# A nanobody against a pentapeptide repeat-containing protein

A tryptophan in a loop of the target, a pentapeptide repeat-containing protein, is the landmark of this site: the starting nanobody surrounds it with CDR and framework side chains.

Target: MSYADLSNANLSNADLWNANLKNINLSYANLSHAELGGAILSHADLNNTNLSNAELSWVSCWQDVRGLTIVTVQVDTRRSNNQISYVKEFDIWTTGCFQGTLEELRTSIEKTHKHNEKIRNRYYRVIDFILNEVAE

Starting nanobody: QVQLVESGGGLVQAGDSLRLSCAASGRTDDLTPVGWFRQAPGKERERVASIKLDKDRIDYADSVKGRFTISRDNAKRTLYLQMNTLKPEDTAVYYCAAATKNGGNYWGQGTQVTVSS

Co-folded model of the target and the binder:
Amino acid sequence: MSYADLSNANLSNADLWNANLKNINLSYANLSHAELGGAILSHADLNNTNLSNAELSWVSCWQDVRGLTIVTVQVDTRRSNNQISYVKEFDIWTTGCFQGTLEELRTSIEKTHKHNEKIRNRYYRVIDFILNEVAE
Amino acid sequence: QVQLVESGGGLVQAGDSLRLSCAASGRTDDLTPVGWFRQAPGKERERVASIKLDKDRIDYADSVKGRFTISRDNAKRTLYLQMNTLKPEDTAVYYCAAATKNGGNYWGQGTQVTVSS
């Protein structure tokens, strides 16, 4: 399925669990109620894609997706999974394997870095920057 | 909010078995998928096994197929991972994971599994 052109396709309710959708063109497609959990969307085009009520659990690599408003900031260059990304259209925050709400992200930061105030403060400054960029 | 707590890790010899448990508390009604991830030192976290409860679908990483079995006890709100025929390559911190349809993801603190040769 990767590299396919499915622009304008009707994929409502499609079962795409763990699908490899790398480089797929889904612009203007209907993916309402689709099961996209665990799917790989690297470099996919989601411009004007209908994702209403789609299941997005464990989806990764949001920062490579086109057609969404995504802000990604590198937080700590010493760690391979130290980017924070925010996907405005879904109000989803990601870092490494984490995905969730802002409150869940703050909880994760406190738990993971409870003994390192400098790193926690760095994450919070990055979160503040992202919030200001998307100020809507 | 959902809380996940893993248990059952430890130090074992190659060929041994272990059973990991994950107790869930909080708002657990809408959790699907549920599963286990692991992370070895210096490597990326990888999915080991998962259940998509609303579809009765179970998936395993190729490296554990035939050796690991994921299961769940709904009454106890507990997720299990039975790990048989353990290999040194299975050495990792194992994380219980759950998600919601809206993209919320929940992780436990992890439990260390060490398999010596």
């Amino acid at each position: 399925m990767s590299y396919a052109d499915l622009s304008n396709a009707n994929l409502s309710n499609a079962d795409l669990w763990n699908a490899n959708l790398k480089n797929i063109n889904l612009s203007y497609a209907n993916l309402s109620h689709a099961e996209l959990g665990g799917a790989i969307l690297s470099h996919a085009d989601l411009n004007n894609t209908n994702l209403s009520n789609a299941e997005l659990s464990w989806v990764s690599c949001w920062q490579d997706v086109r057609g969404l408003t995504i802000v990604t900031v590198q937080v700590d260059t010493r760690r391979s999974n130290n980017q924070i990304s925010y996907v405005k259209e879904f109000d989803i925050w990601t870092t490494g394997c984490f995905q969730g709400t802002l409150e869940e992200l703050r909880t994760s930061i406190e738990k993971t870095h409870k003994h390192n105030e400098k790193i926690r403060n760095r994450y919070y400054r990055v979160i503040d920057f992202i919030l200001n960029e998307v100020a809507e | 909010q959902v809380q996940l707590v893993e248990s059952g890790g430890g130090l074992v010899q190659a060929g041994d078995s272990l059973r990991l448990s994950c107790a869930a508390s909080g708002r657990t009604d809408d959790l699907t998928p549920v599963g286990w991830f692991r992370q070895a030192p210096g490597k990326e976290r990888e999915r080991v096994a998962s259940i998509k409860l609303d579809k009765d679908r179970i998936d395993y990483a190729d490296s554990v197929k035939g050796r690991f079995t994921i299961s769940r006890d709904n009454a106890k709100r507990t997720l299990y991972l039975q790990m048989n025929t353990l290999k040194p390559e299975d050495t990792a911190v194992y994380y219980c994971a759950a998600a919601t349809k809206n993209g919320g993801n929940y992780w436990g603190q992890g439990t260390q599994v060490t398999v010596s040769s």

That tryptophan is Trp58. Numbering runs sequentially along each chain, without an antibody scheme. Every structure and change in binding here is computed, not measured. Each variant is built on and compared with the baseline, the best design so far.

## V34T/N105Y

The binder's Val34 (CDR1) grazes target Trp58, while its Asn105 (CDR3) packs against target Trp58 and Gln99 and pairs backbones with Gln99. This variant is predicted to bind worse and is dropped. It yields no reliable pose; tyrosine may be too bulky here, but neither edit is isolated.

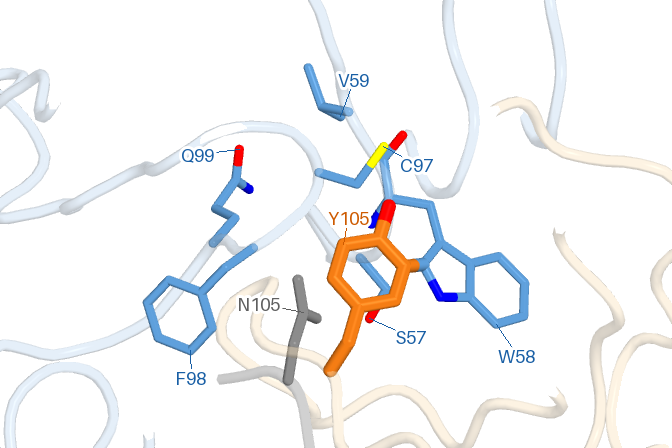
N105Y near target Trp58 and Gln99, with the old side chain gray, the new one orange and target residues blue. Here and below, any dashes link polar atoms that lie close in one sampled model; the text follows the consensus of the predictions, so the two can differ.

## K52R/G103P

In CDR2, Lys52 lies on target Trp17 and forms a salt bridge with target Glu55; in CDR3, the Gly103 backbone hydrogen-bonds to target Gln99. In silico, K52R/G103P should raise affinity, and it becomes the baseline. Arg52 stays on Trp17 and now bridges to target Asp15 and Glu35, while Pro103 packs against target Ile92. The broad guanidinium group and the rigid, nonpolar ring could both help.

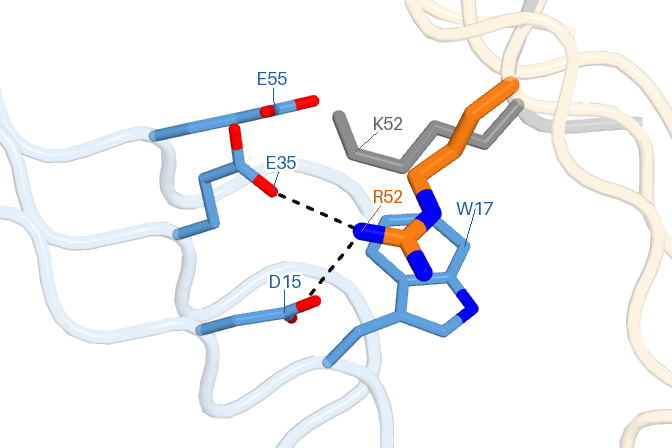
K52R with target Asp15, Trp17, Glu35 and Glu55.

## T100H

The binder's Thr100 (CDR3) makes a backbone hydrogen bond to target Ser57. I'd call T100H about neutral for predicted binding, so the baseline stands. Histidine only brushes Ser57, and binder Tyr106 stops packing on target Glu104; neither contact seems decisive.

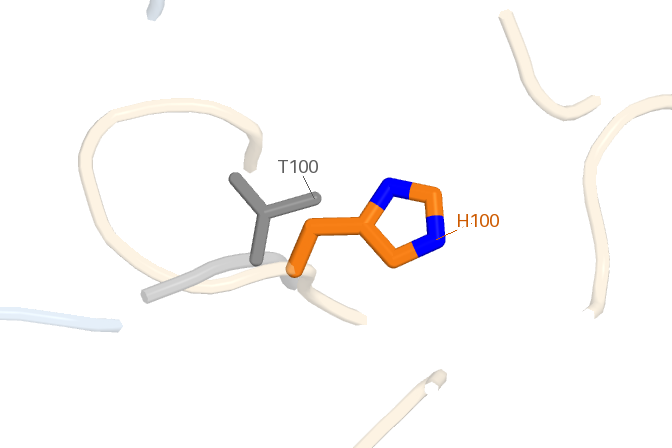
T100H, with no target residue close enough to draw.

## N102D/Y106L

In CDR3, Asn102 scarcely reaches target Ser57, while Tyr106 packs against and hydrogen-bonds to target Glu104. With these edits the modelled complex weakens, and both are discarded. The pose is uncertain, but leucine cannot make that hydrogen bond, and aspartate adds negative charge near an acidic site.

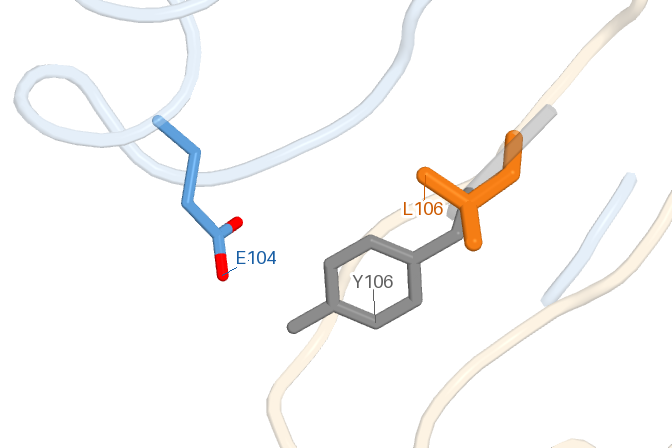
Y106L beside target Glu104.

## A98D/P103G

The binder's Ala98 (CDR3) lightly touches target Trp58, and its Pro103 rests on target Ile92. A98D/P103G leaves the predicted hold far looser and is rejected. No dependable pose emerges. The starting design docks with Gly103, which casts suspicion on a charge beside Trp58, though losing proline may also matter.

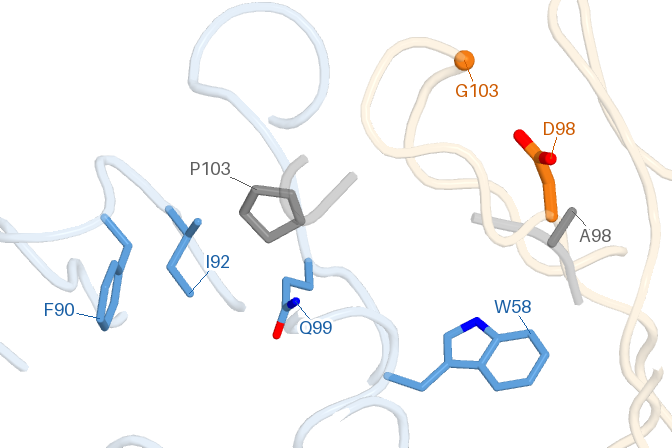
P103G and A98D laid onto the earlier design's pose, with target Trp58, Phe90, Ile92 and Gln99.

## R52Y/A98V

The binder's Arg52 engages target Asp15, Glu35 and Trp17, and its Ala98 sits at the edge of target Trp58. For this variant, the interface is predicted to be weaker, and the baseline stays. The model cannot place it confidently. Tyrosine forfeits the salt bridges, and valine may crowd the tryptophan.

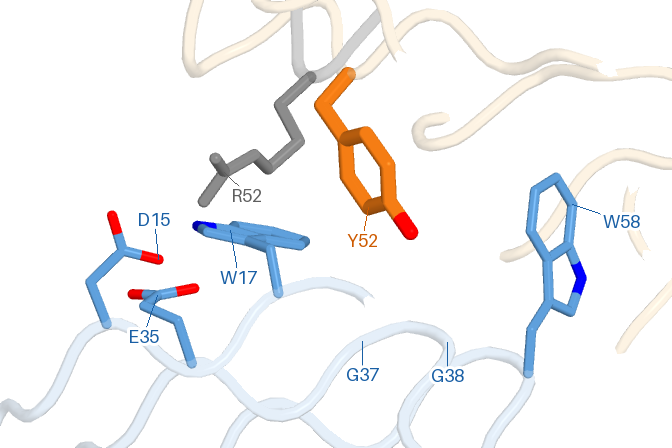
R52Y with target Asp15, Trp17, Glu35 and Trp58.

## G104I

The binder's Gly104 (CDR3) has only glancing contact with target Gln99, Gly100 and Glu104. In silico, G104I should raise affinity greatly, and it is carried forward. Isoleucine packs onto target Gly100, probably covering surface left open by that residue's lack of a side chain. The neighbouring loops also seem to settle: binder Thr32 and Ala98 gain backbone hydrogen bonds to target Ser57 and Trp58, respectively.

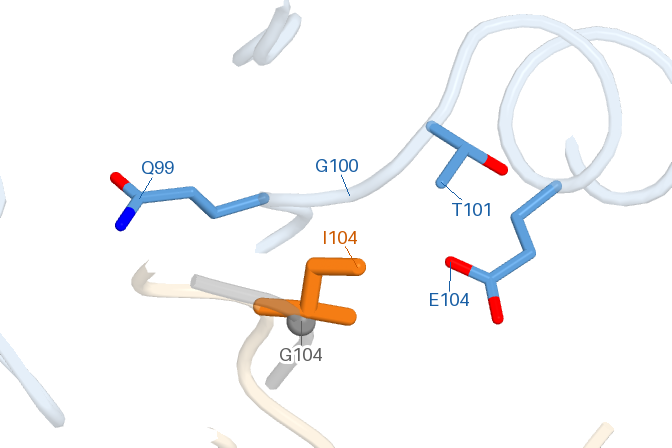
G104I with target Gln99, Gly100, Thr101 and Glu104.

## D59T/I104A

The binder's Asp59 (CDR2) hydrogen-bonds to target Trp17, and its Ile104 covers target Gly100. I'd call D59T/I104A a heavy loss for predicted binding, and it is set aside. Both replacements barely reach the target, and binder Lys101 loses its bonds to target Glu55 and Leu56. Alanine is probably too small, as glycine was, though the missing Trp17 bond may share the blame.

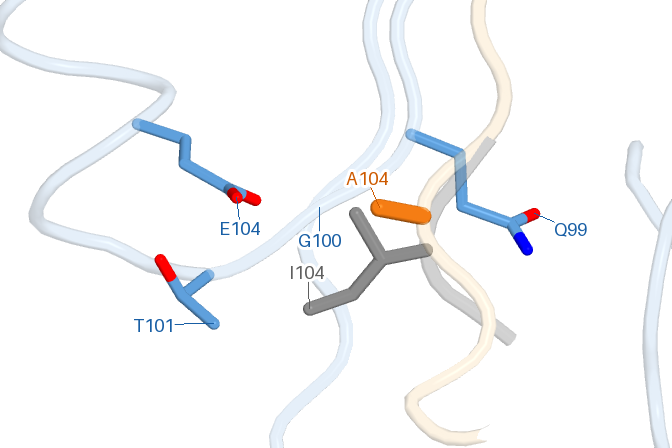
I104A with target Gln99, Gly100, Thr101 and Glu104.

## S50M/A99Q

The binder's Ser50 (CDR2) and Ala99 (CDR3) both pack on target Trp58, and Ala99 also meets target Ser57. Owing to this pair, the complex is expected to weaken sharply, so neither edit is kept. There is no trustworthy pose, plausibly because longer side chains lack room around the indole.

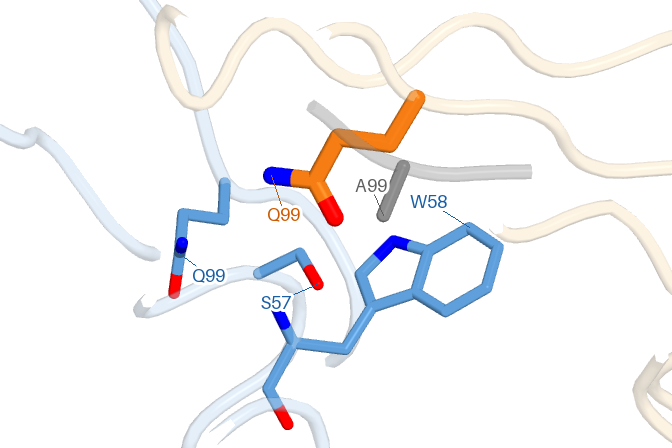
A99Q with target Ser57, Trp58 and Gln99.

## P33A/N102R

The binder's Pro33 (CDR1) packs on target Trp17, Ser57 and Trp58, while its Asn102 just grazes target Phe90. P33A/N102R leaves the modelled hold tighter and becomes the baseline. Ala33 keeps both tryptophan contacts, and Arg102 hydrogen-bonds to the backbone of target Phe90 and Asp91. Binder Thr32 gains a hydrogen bond to target Glu55 as binder Lys101 loses its salt bridge there. Arginine's reach is a likely benefit, but the edits are not separated.

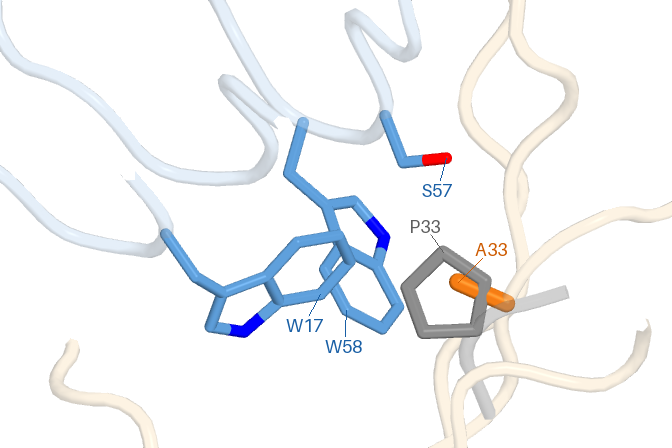
P33A with target Trp17, Ser57 and Trp58.

## T32V/A99I

The binder's Thr32 (CDR1) hydrogen-bonds to target Glu55 and Ser57, and its Ala99 fits against target Ser57 and Trp58. This variant is predicted to bind far worse and goes no further. Its placement is unresolved, but valine lacks threonine's hydroxyl, and isoleucine, like glutamine, may overfill position 99.

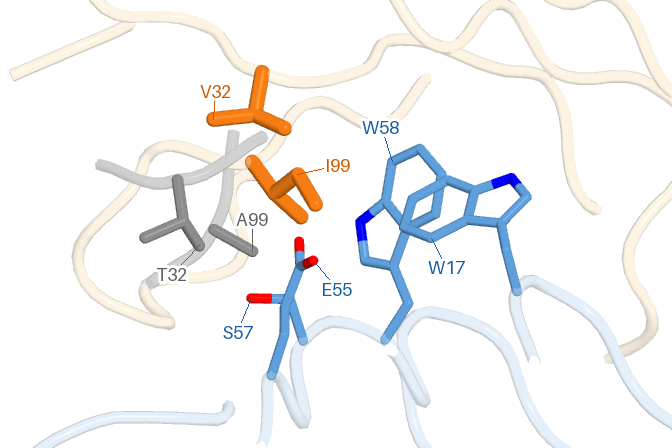
A99I and T32V with target Trp17, Glu55, Ser57 and Trp58.

## N105H

The binder's Asn105 packs on target Trp58 and Gln99 and hydrogen-bonds to the backbone of each. In silico, N105H should raise affinity, and it is adopted. Histidine keeps the same contacts, while others shift elsewhere, including new packing of binder Arg45 on target Cys97. These do not clearly explain the gain; a compact polar ring may fit where tyrosine might not.

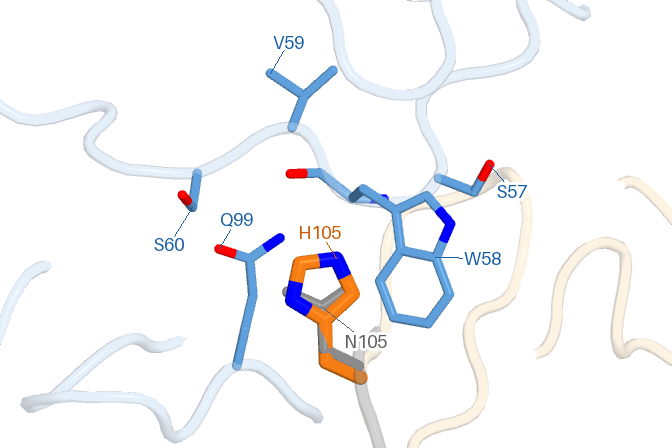
N105H with target Ser57, Trp58 and Gln99.

## R102G

In the current baseline, binder Arg102 bonds to the backbone of target Phe90 and Asp91, forms a salt bridge with Asp91 and packs on target Ile92. I'd call R102G a major loss for predicted affinity, and arginine stays. Glycine gives up all of these and only skims target Leu56 and Ser57, which suggests that the long, cationic side chain is an anchor.

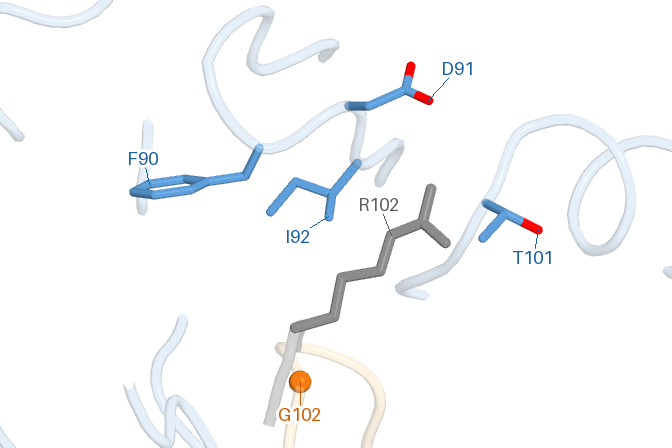
R102G with target Phe90, Asp91 and Ile92.

## P103E

The binder's Pro103 now nestles among target Leu56, Trp62, Phe90 and Ile92, with a backbone hydrogen bond to target Gln99. Owing to P103E, the computed complex weakens greatly, so proline is retained. No convincing pose is found. A carboxylate is probably costly to bury in this hydrophobic pocket, and the loop loses proline's rigidity.

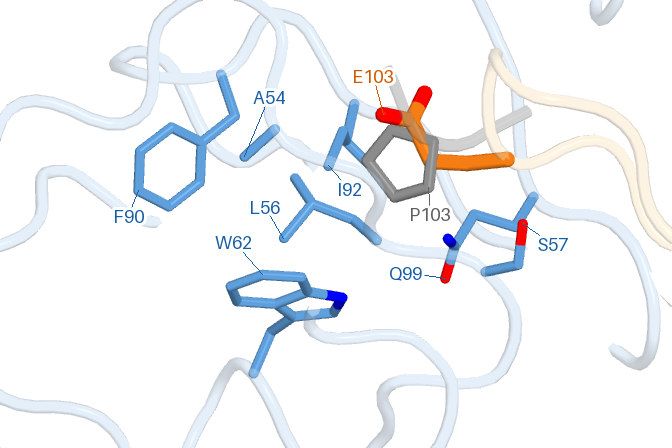
P103E with target Leu56, Trp62, Phe90 and Ile92.

## K55R/I104E

The binder's Lys55 (CDR2) now hardly touches target Glu35, and its Ile104 packs on target Gly100. K55R/I104E leaves the predicted hold far looser and is not kept. Arg55 gains a salt bridge to Glu35, but the new glutamate packs on target Thr101 instead of Gly100. Lost nonpolar cover and repulsion from the target's Glu104 probably outweigh that bridge.

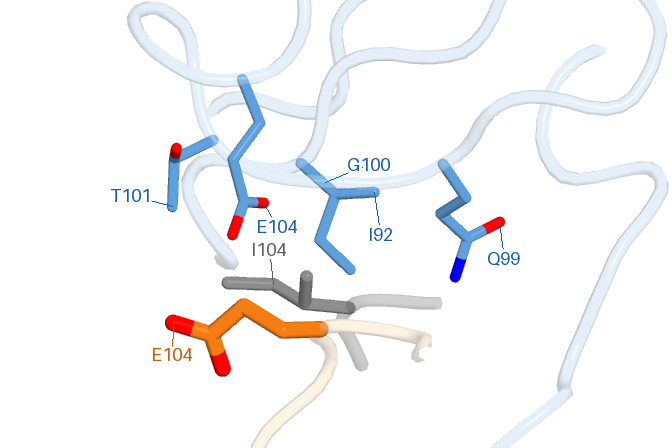
I104E with target Gln99, Gly100, Thr101 and Glu104.

## The resulting design

The best design carries P33A/K52R/N102R/G103P/G104I/N105H. It is predicted to bind far better than the start, with a confidently modelled interface.

Final nanobody: QVQLVESGGGLVQAGDSLRLSCAASGRTDDLTAVGWFRQAPGKERERVASIRLDKDRIDYADSVKGRFTISRDNAKRTLYLQMNTLKPEDTAVYYCAAATKRPIHYWGQGTQVTVSS

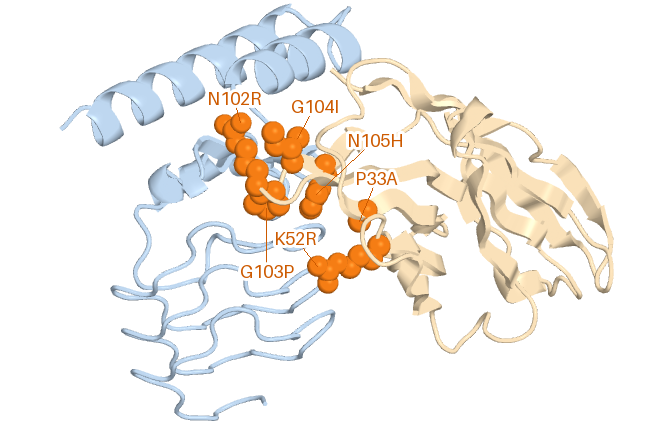
The whole final complex, with the target pale blue, the binder pale orange and side chains that differ from the start as orange spheres.

## What this target wants

The predictions favor a CDR3 with arginine at 102 reaching target Asp91, proline at 103 in the hydrophobic pocket, isoleucine at 104 over target Gly100, and histidine at 105 against target Trp58 and Gln99. Around Trp58, they favor small binder residues at 33, 50, 98 and 99, though that evidence comes from paired edits.

Toward the target's acidic patch and Trp17, the favored design keeps binder Arg52 and Arg57 for salt bridges, and Thr32 and Asp59 for hydrogen bonds. Its Tyr106 bonds to target Glu104.

The predictions argue against crowding Trp58, shrinking binder positions 102 or 104, and adding acidic side chains to CDR3: every variant with a new aspartate or glutamate there is expected to bind worse.